The starting design was a 124-residue nanobody, modelled against a DUF1259 domain-containing protein from Bacillales. Every structure and binding effect described here is a computed prediction, not a measurement.

Target sequence: MPVDVLFESLDQSGHALCLAEIALLEEEIPRFMHSIIQQGMIVSALHNHWLYTRPTVMYIHIQSVEPPINFAKKIASSFSSLSSYPVA

Starting nanobody: DVQLVESGGGLVQPGGSLRLSCAASGFISSLYLMGWFRQAPGKEREFIGAIDLYAGITYYAVSEKGRFTISRDNSKNTLYLQMNSLRPEDTAVYYCAASSREDYGLLEREYNYWGQGTLVTVSS

Co-folded model of the target and the binder:
Amino acid sequence: MPVDVLFESLDQSGHALCLAEIALLEEEIPRFMHSIIQQGMIVSALHNHWLYTRPTVMYIHIQSVEPPINFAKKIASSFSSLSSYPVA
Amino acid sequence: DVQLVESGGGLVQPGGSLRLSCAASGFISSLYLMGWFRQAPGKEREFIGAIDLYAGITYYAVSEKGRFTISRDNSKNTLYLQMNSLRPEDTAVYYCAASSREDYGLLEREYNYWGQGTLVTVSS
Repeated sequence: MPVDVLFESLDQSGHALCLAEIALLEEEIPRFMHSIIQQGMIVSALHNHWLYTRPTVMYIHIQSVEPPINFAKKIASSFSSLSSYPVA
Repeated sequence: DVQLVESGGGLVQPGGSLRLSCAASGFISSLYLMGWFRQAPGKEREFIGAIDLYAGITYYAVSEKGRFTISRDNSKNTLYLQMNSLRPEDTAVYYCAASSREDYGLLEREYNYWGQGTLVTVSS
């Protein structure tokens, strides 16, 4: 899935304030959010844009201060967790 | 060896739009990242955005969000920059750049290949 990574304040060490907004189905949120938090990123918001959708689409906002490439790879890894469920 | 050639620059009025192209040739299978920079007269070259050529992840500086969009063709040989709502401060030479490093960074010094640039002038 294509992901747009936004950043500001890229410094000479390659670190920036990174931001992403990801659209997910409601049932995808628990595993995705767990993966995000486990990798040290911050979930800053979780909401819908539309009140009456089927299926329900949720938007998760993610922030981190790190190299944008590392941020992007962590998000990509979190998408991969949606297709692989650990045995609970 | 990789060559990058920009095109599509020119004179455009404020509020207008312009689409830049960057054609890549040579050993392009070695590339991991392609992106756009610009340099206004008397200023340092600044990052606009880039795309990971394998994963399709796009990177944008927040200041350019909403006006500029990066895309590429299905062959992965041509990178585009769509610029909308252009302002006089967007006047600059626009450069295409690419990195052959799998563990790329976004800083100017981390790009291996550069095009010659294409001039965009926004003026009434």

Residues are numbered sequentially along each chain, not by an antibody scheme. The nanobody lay along a target strand, with its Thr58, Tyr60 and Val62 forming backbone hydrogen bonds to target Val3, Val5 and Phe7. From CDR2, Tyr59 bridged target Val5 and a helix carrying Pro68, Ile69 and Ala72. From CDR3, Leu106 rested on target Phe7 and Pro68, while Leu107 and Arg109 met the target loop around Gln12. This design was the first reference, the best so far against which a mutant was judged.

## Mutant 1: Leu107Glu

Swapping Leu107 for glutamate reduced predicted binding. The leucine had lain against target Leu10, Gln12 and Gly14, and the mutant could not be placed reliably. A charge probably suits this partly greasy spot poorly.

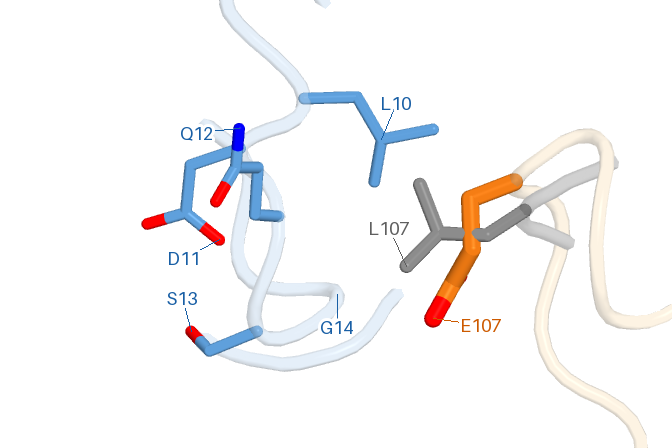
Leu107Glu, with the old side chain in gray, the new one in orange and target residues Leu10 to Gly14 in blue. Dashes in these pictures mark polar contacts in a single prediction; the text counts only contacts that most of the models share.

## Mutant 2: Thr58Arg

Thr58Arg was computed to be favorable. The backbone hydrogen bonds to target Val3 and Val5 remained, but where threonine had hydrogen-bonded to target Asp4, arginine lay against it and formed a salt bridge. Adding a charge pair to the strand pairing likely explains the gain. This mutant became the reference.

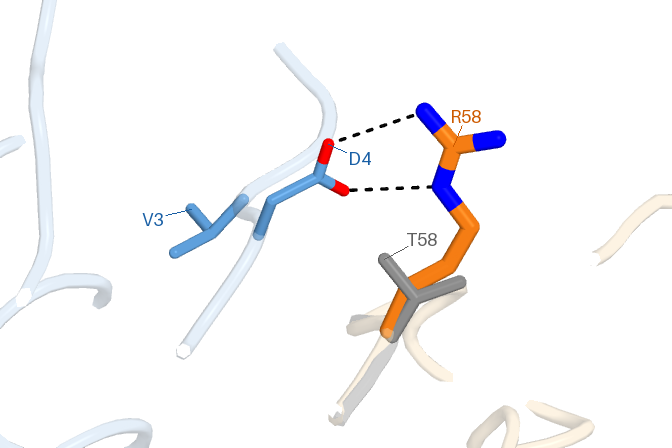
Thr58Arg beside target Val3 and Asp4.

## Mutant 3: Leu106Tyr

Leu106Tyr was predicted to be very damaging. Leucine had covered target Phe7 and Pro68, whereas tyrosine gave no trustworthy model of the complex. Its polar hydroxyl may be hard to accommodate on this nonpolar patch.

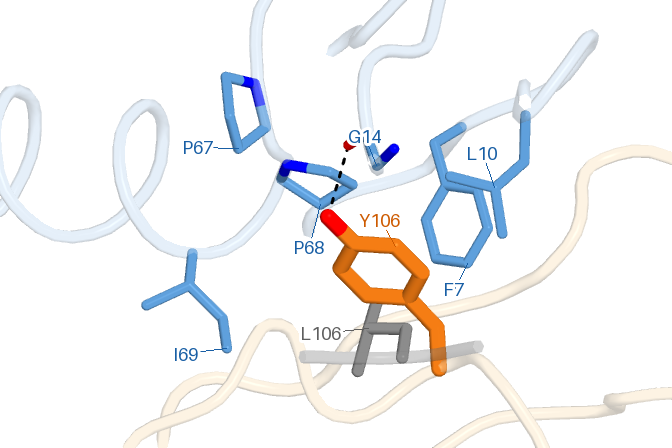
Leu106Tyr among target Phe7, Leu10, Pro68 and Ile69.

## Mutant 4: Tyr59Ile

The Tyr59Ile mutant was a poorer predicted binder. Isoleucine kept target Val5, Ile69 and Ala72 and reached Phe7, but let go of Pro68. Elsewhere, binder Ile57 gained target Val3 and Ala76, and binder Tyr60 gained target Leu6, while CDR3 lost its hold on target Gln12. The new packing apparently could not make up for the missing ring and loop contacts.

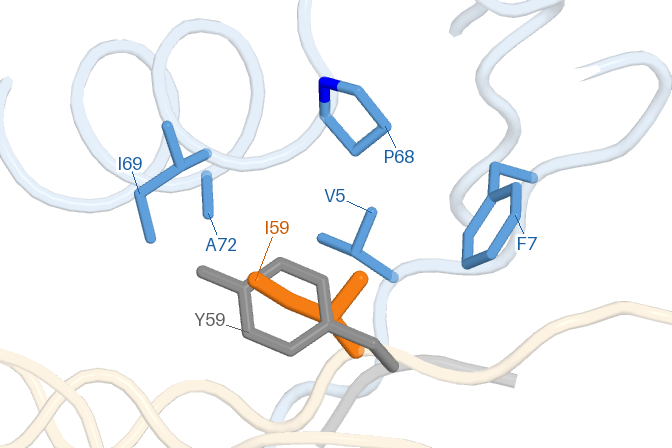
Tyr59Ile with target Val5, Phe7, Pro68, Ile69 and Ala72.

## Mutant 5: Ile57Leu

Ile57Leu, in CDR2, was predicted to diminish binding. Both side chains leaned on target Ala72, so the contacts do not explain the difference.

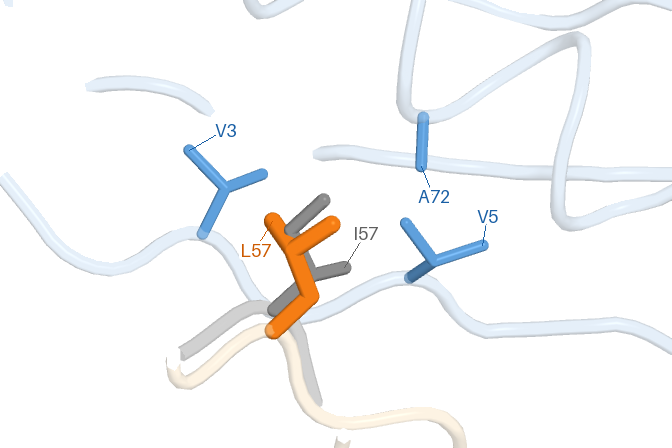
Ile57Leu near target Val3, Val5 and Ala72.

## Mutant 6: Leu106Phe

With Leu106Phe, predicted binding was greatly improved. Phenylalanine met target Phe7 and Pro68 as leucine had, and binder Tyr59 now touched Phe7 too. A flat aromatic face probably fits these two target rings better. Since tyrosine differs only by its hydroxyl, that group looks like the cause of the earlier loss. The swap joined Arg58 in the reference.

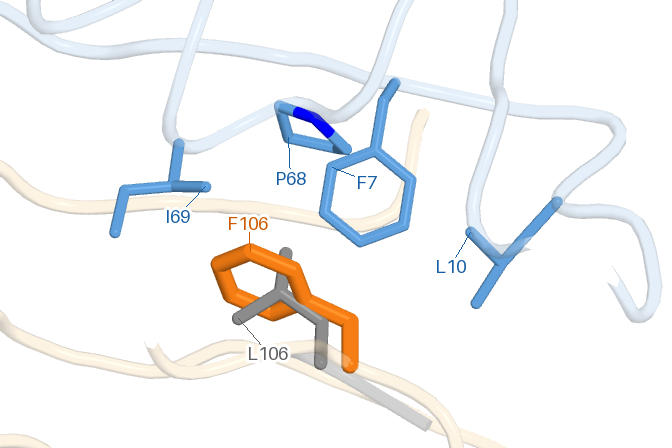
Leu106Phe with target Phe7, Leu10, Pro68 and Ile69.

## Mutant 7: Ala55Arg

Ala55Arg left predicted binding essentially unchanged. This CDR2 alanine had made no lasting contact, and arginine brought its positive charge near that of target Lys73 without evident cost. The reference stayed as it was.

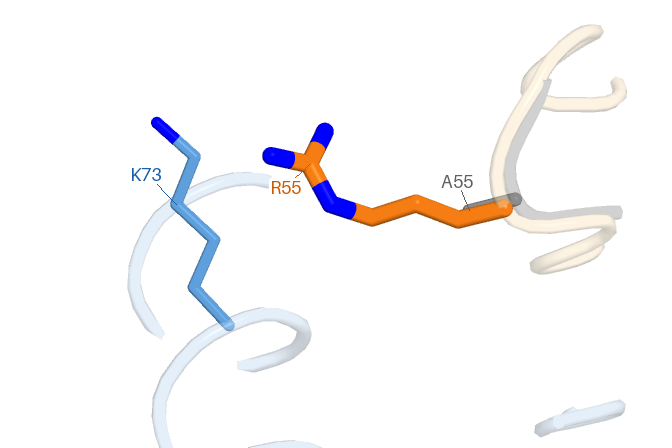
Ala55Arg next to target Lys73.

## Mutant 8: Tyr59Leu

Tyr59Leu was computed to be strongly unfavorable. In the reference, tyrosine spanned Val5 and Phe7 on the target strand and Pro68 and Ala72 on the helix. With leucine, the nanobody's position became uncertain, suggesting that hydrophobicity alone is not enough here.

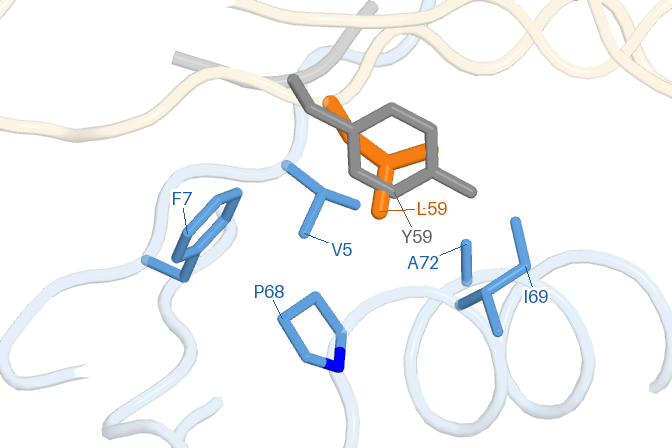
Tyr59Leu amid target Val5, Phe7, Pro68, Ile69 and Ala72.

## Mutant 9: Arg109Lys

Arg109Lys was predicted to be tolerated, with no clear gain or loss. Arginine had hydrogen-bonded to target Gln12, including its backbone, while lysine found no steady partner. Those bonds therefore seem to contribute little. The swap was not kept.

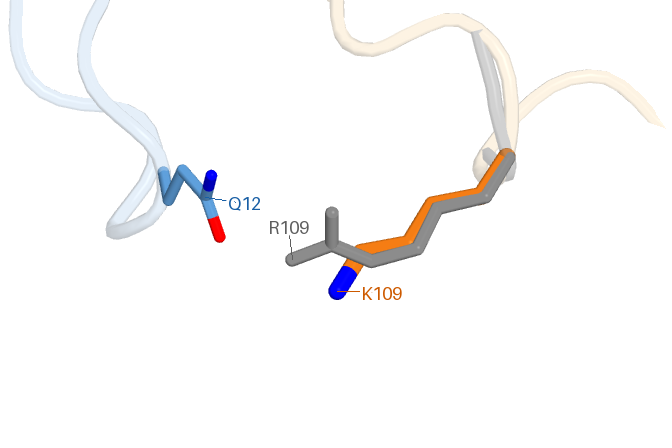
Arg109Lys and target Gln12.

## Mutant 10: Tyr59Met and Phe106Leu

Combining Tyr59Met with Phe106Leu sharply reduced predicted binding. Methionine touched target Val5, Ile69 and Ala72 but missed Phe7 and Pro68. Binder Leu106 still covered those two and added target Ile69, and binder Leu107 picked up target Gly14. Removing two aromatic rings from one patch probably loosened the fit, but reversing Leu106Phe would be costly in itself, so methionine's share is unknown.

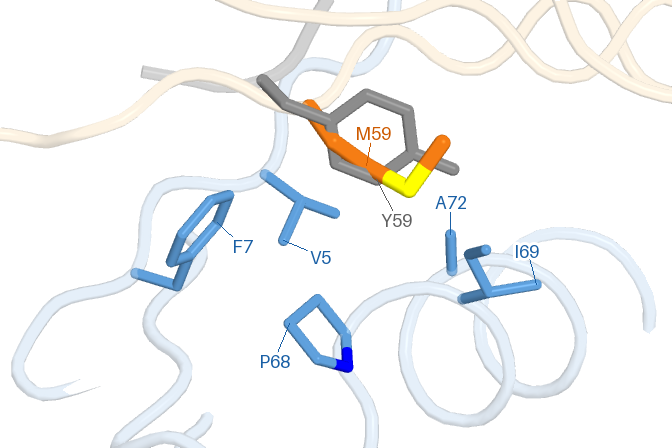
Tyr59Met with target Val5, Phe7, Pro68, Ile69 and Ala72.

## Mutant 11: Arg58Tyr and Leu107Ser

Arg58Tyr together with Leu107Ser made a much poorer predicted binder. Tyrosine preserved the backbone pairing and lay against target Asp4, but could not form the salt bridge. Serine only grazed target Leu10, and both it and binder Arg109 lost target Gln12. Either swap, or both, could account for the drop.

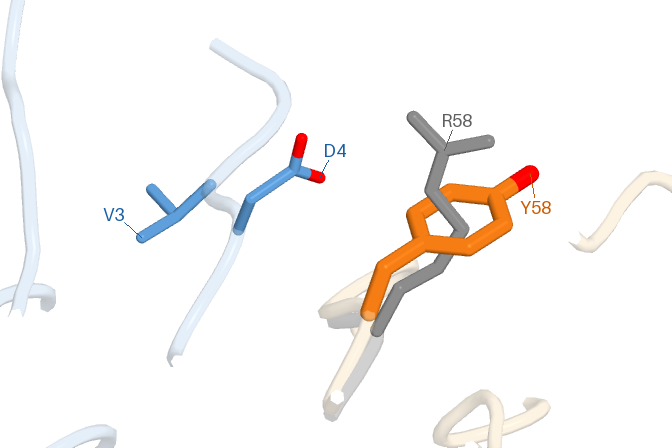
Arg58Tyr beside target Val3 and Asp4.

## Mutant 12: Phe106Ile

Phe106Ile was predicted to diminish binding severely. Isoleucine reached target Phe7, Pro68 and Ile69, and binder Leu107 gained target Gly14. However, binder Tyr59 came away from target Phe7, and binder Arg109 lost a hydrogen bond to target Gln12. The shape of the ring seems to matter more than simply touching the same neighbors.

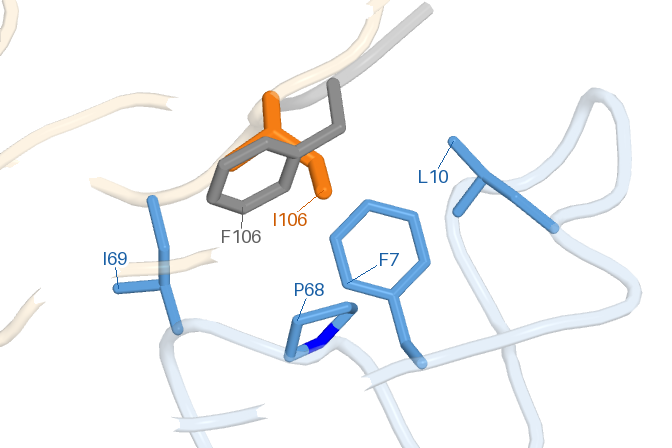
Phe106Ile among target Phe7, Leu10, Pro68 and Ile69.

## Mutant 13: Tyr59His

Tyr59His was computed to be highly unfavorable. No dependable arrangement emerged to replace tyrosine's bridge between the target strand and helix. Histidine is aromatic too, but perhaps too small and polar for this surface.

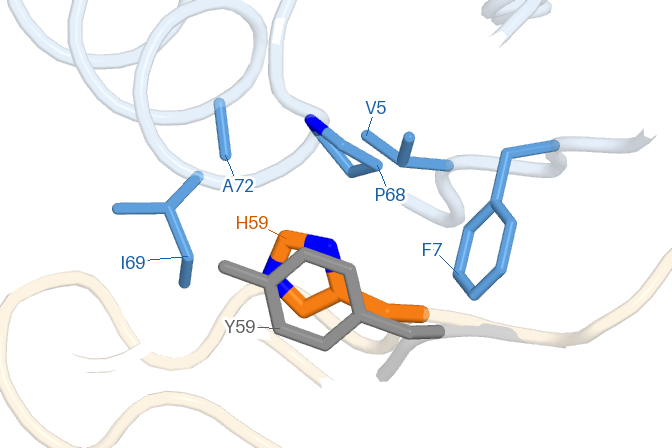
Tyr59His with target Val5, Phe7, Pro68, Ile69 and Ala72.

## Mutant 14: Leu107Val

Predicted binding was much reduced by Leu107Val. Leucine had rested on target Leu10 and Gln12, whereas valine merely brushed Leu10, and binder Arg109 lost a hydrogen bond to Gln12. Valine is also nonpolar but one carbon shorter, so reach appears to matter.

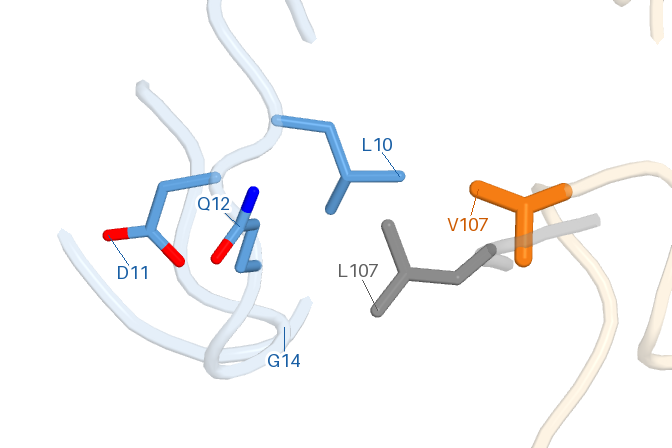
Leu107Val by target Leu10, Asp11, Gln12 and Gly14.

## Mutant 15: Ala55Arg and Ile57Asp

Ala55Arg paired with Ile57Asp was predicted to boost binding. Aspartate kept the contact with target Ala72 and added a hydrogen bond to the backbone of target Val3. Arginine lay against target Lys73 despite their like charges. Ala55Arg alone had been neutral, which points to the aspartate and its new bond, though the two swaps may cooperate. Both entered the reference.

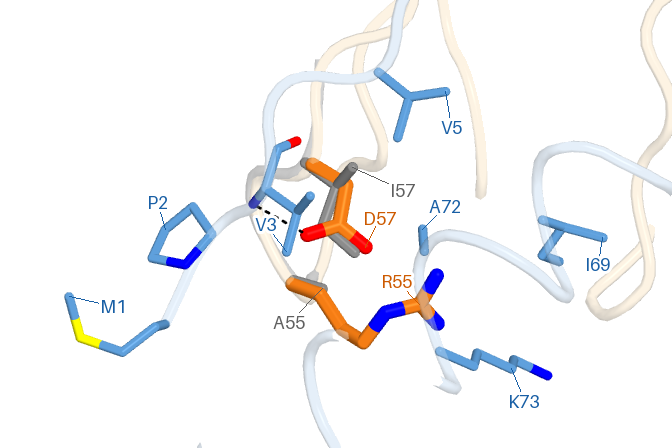
Ile57Asp and Ala55Arg with target residues including Val3, Ala72 and Lys73.

## Mutant 16: Tyr59Val

Tyr59Val was predicted to be severely damaging. Tyrosine had touched target Val5, Phe7, Pro68, Ile69 and Ala72, and with valine the complex could not be modelled with confidence. So short a side chain probably cannot span that surface.

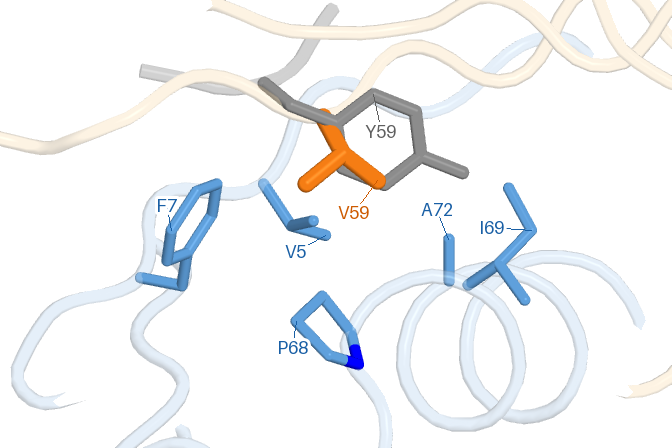
Tyr59Val amid target Val5, Phe7, Pro68, Ile69 and Ala72.

## The resulting design

The best design was mutant 15, carrying Ala55Arg, Ile57Asp, Thr58Arg and Leu106Phe. It was a far better predicted binder than the start, with a confidently modelled interface.

Final nanobody: DVQLVESGGGLVQPGGSLRLSCAASGFISSLYLMGWFRQAPGKEREFIGAIDLYRGDRYYAVSEKGRFTISRDNSKNTLYLQMNSLRPEDTAVYYCAASSREDYGFLEREYNYWGQGTLVTVSS

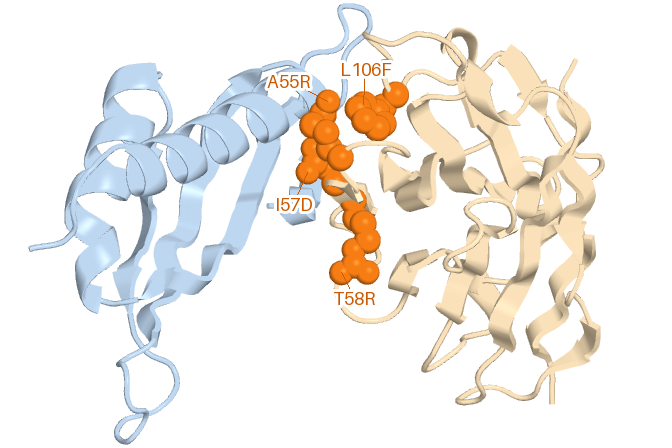
The whole final complex, with the target in pale blue, the binder in pale orange and the side chains that differ from the start as orange spheres.

## What this target wants

The predictions favor a binder that pairs its backbone with the target strand through positions 58, 60 and 62, and covers the nonpolar patch around target Phe7 and Pro68 with two aromatic rings: tyrosine at 59 and phenylalanine at 106. Around that core, they favor arginine at 58 to pair with target Asp4, and leucine at 107 to reach the target loop at Leu10. Aspartate at 57, tested only alongside Arg55, offers a hydrogen bond to the target backbone. Binder positions 55 and 109 appear more forgiving.

The predictions argue against aliphatic residues or histidine at 59, an aliphatic residue or a ring hydroxyl at 106, a shorter or acidic side chain at 107, and leucine at 57. At the nonpolar core of this interface, even a conservative swap can carry a large predicted cost.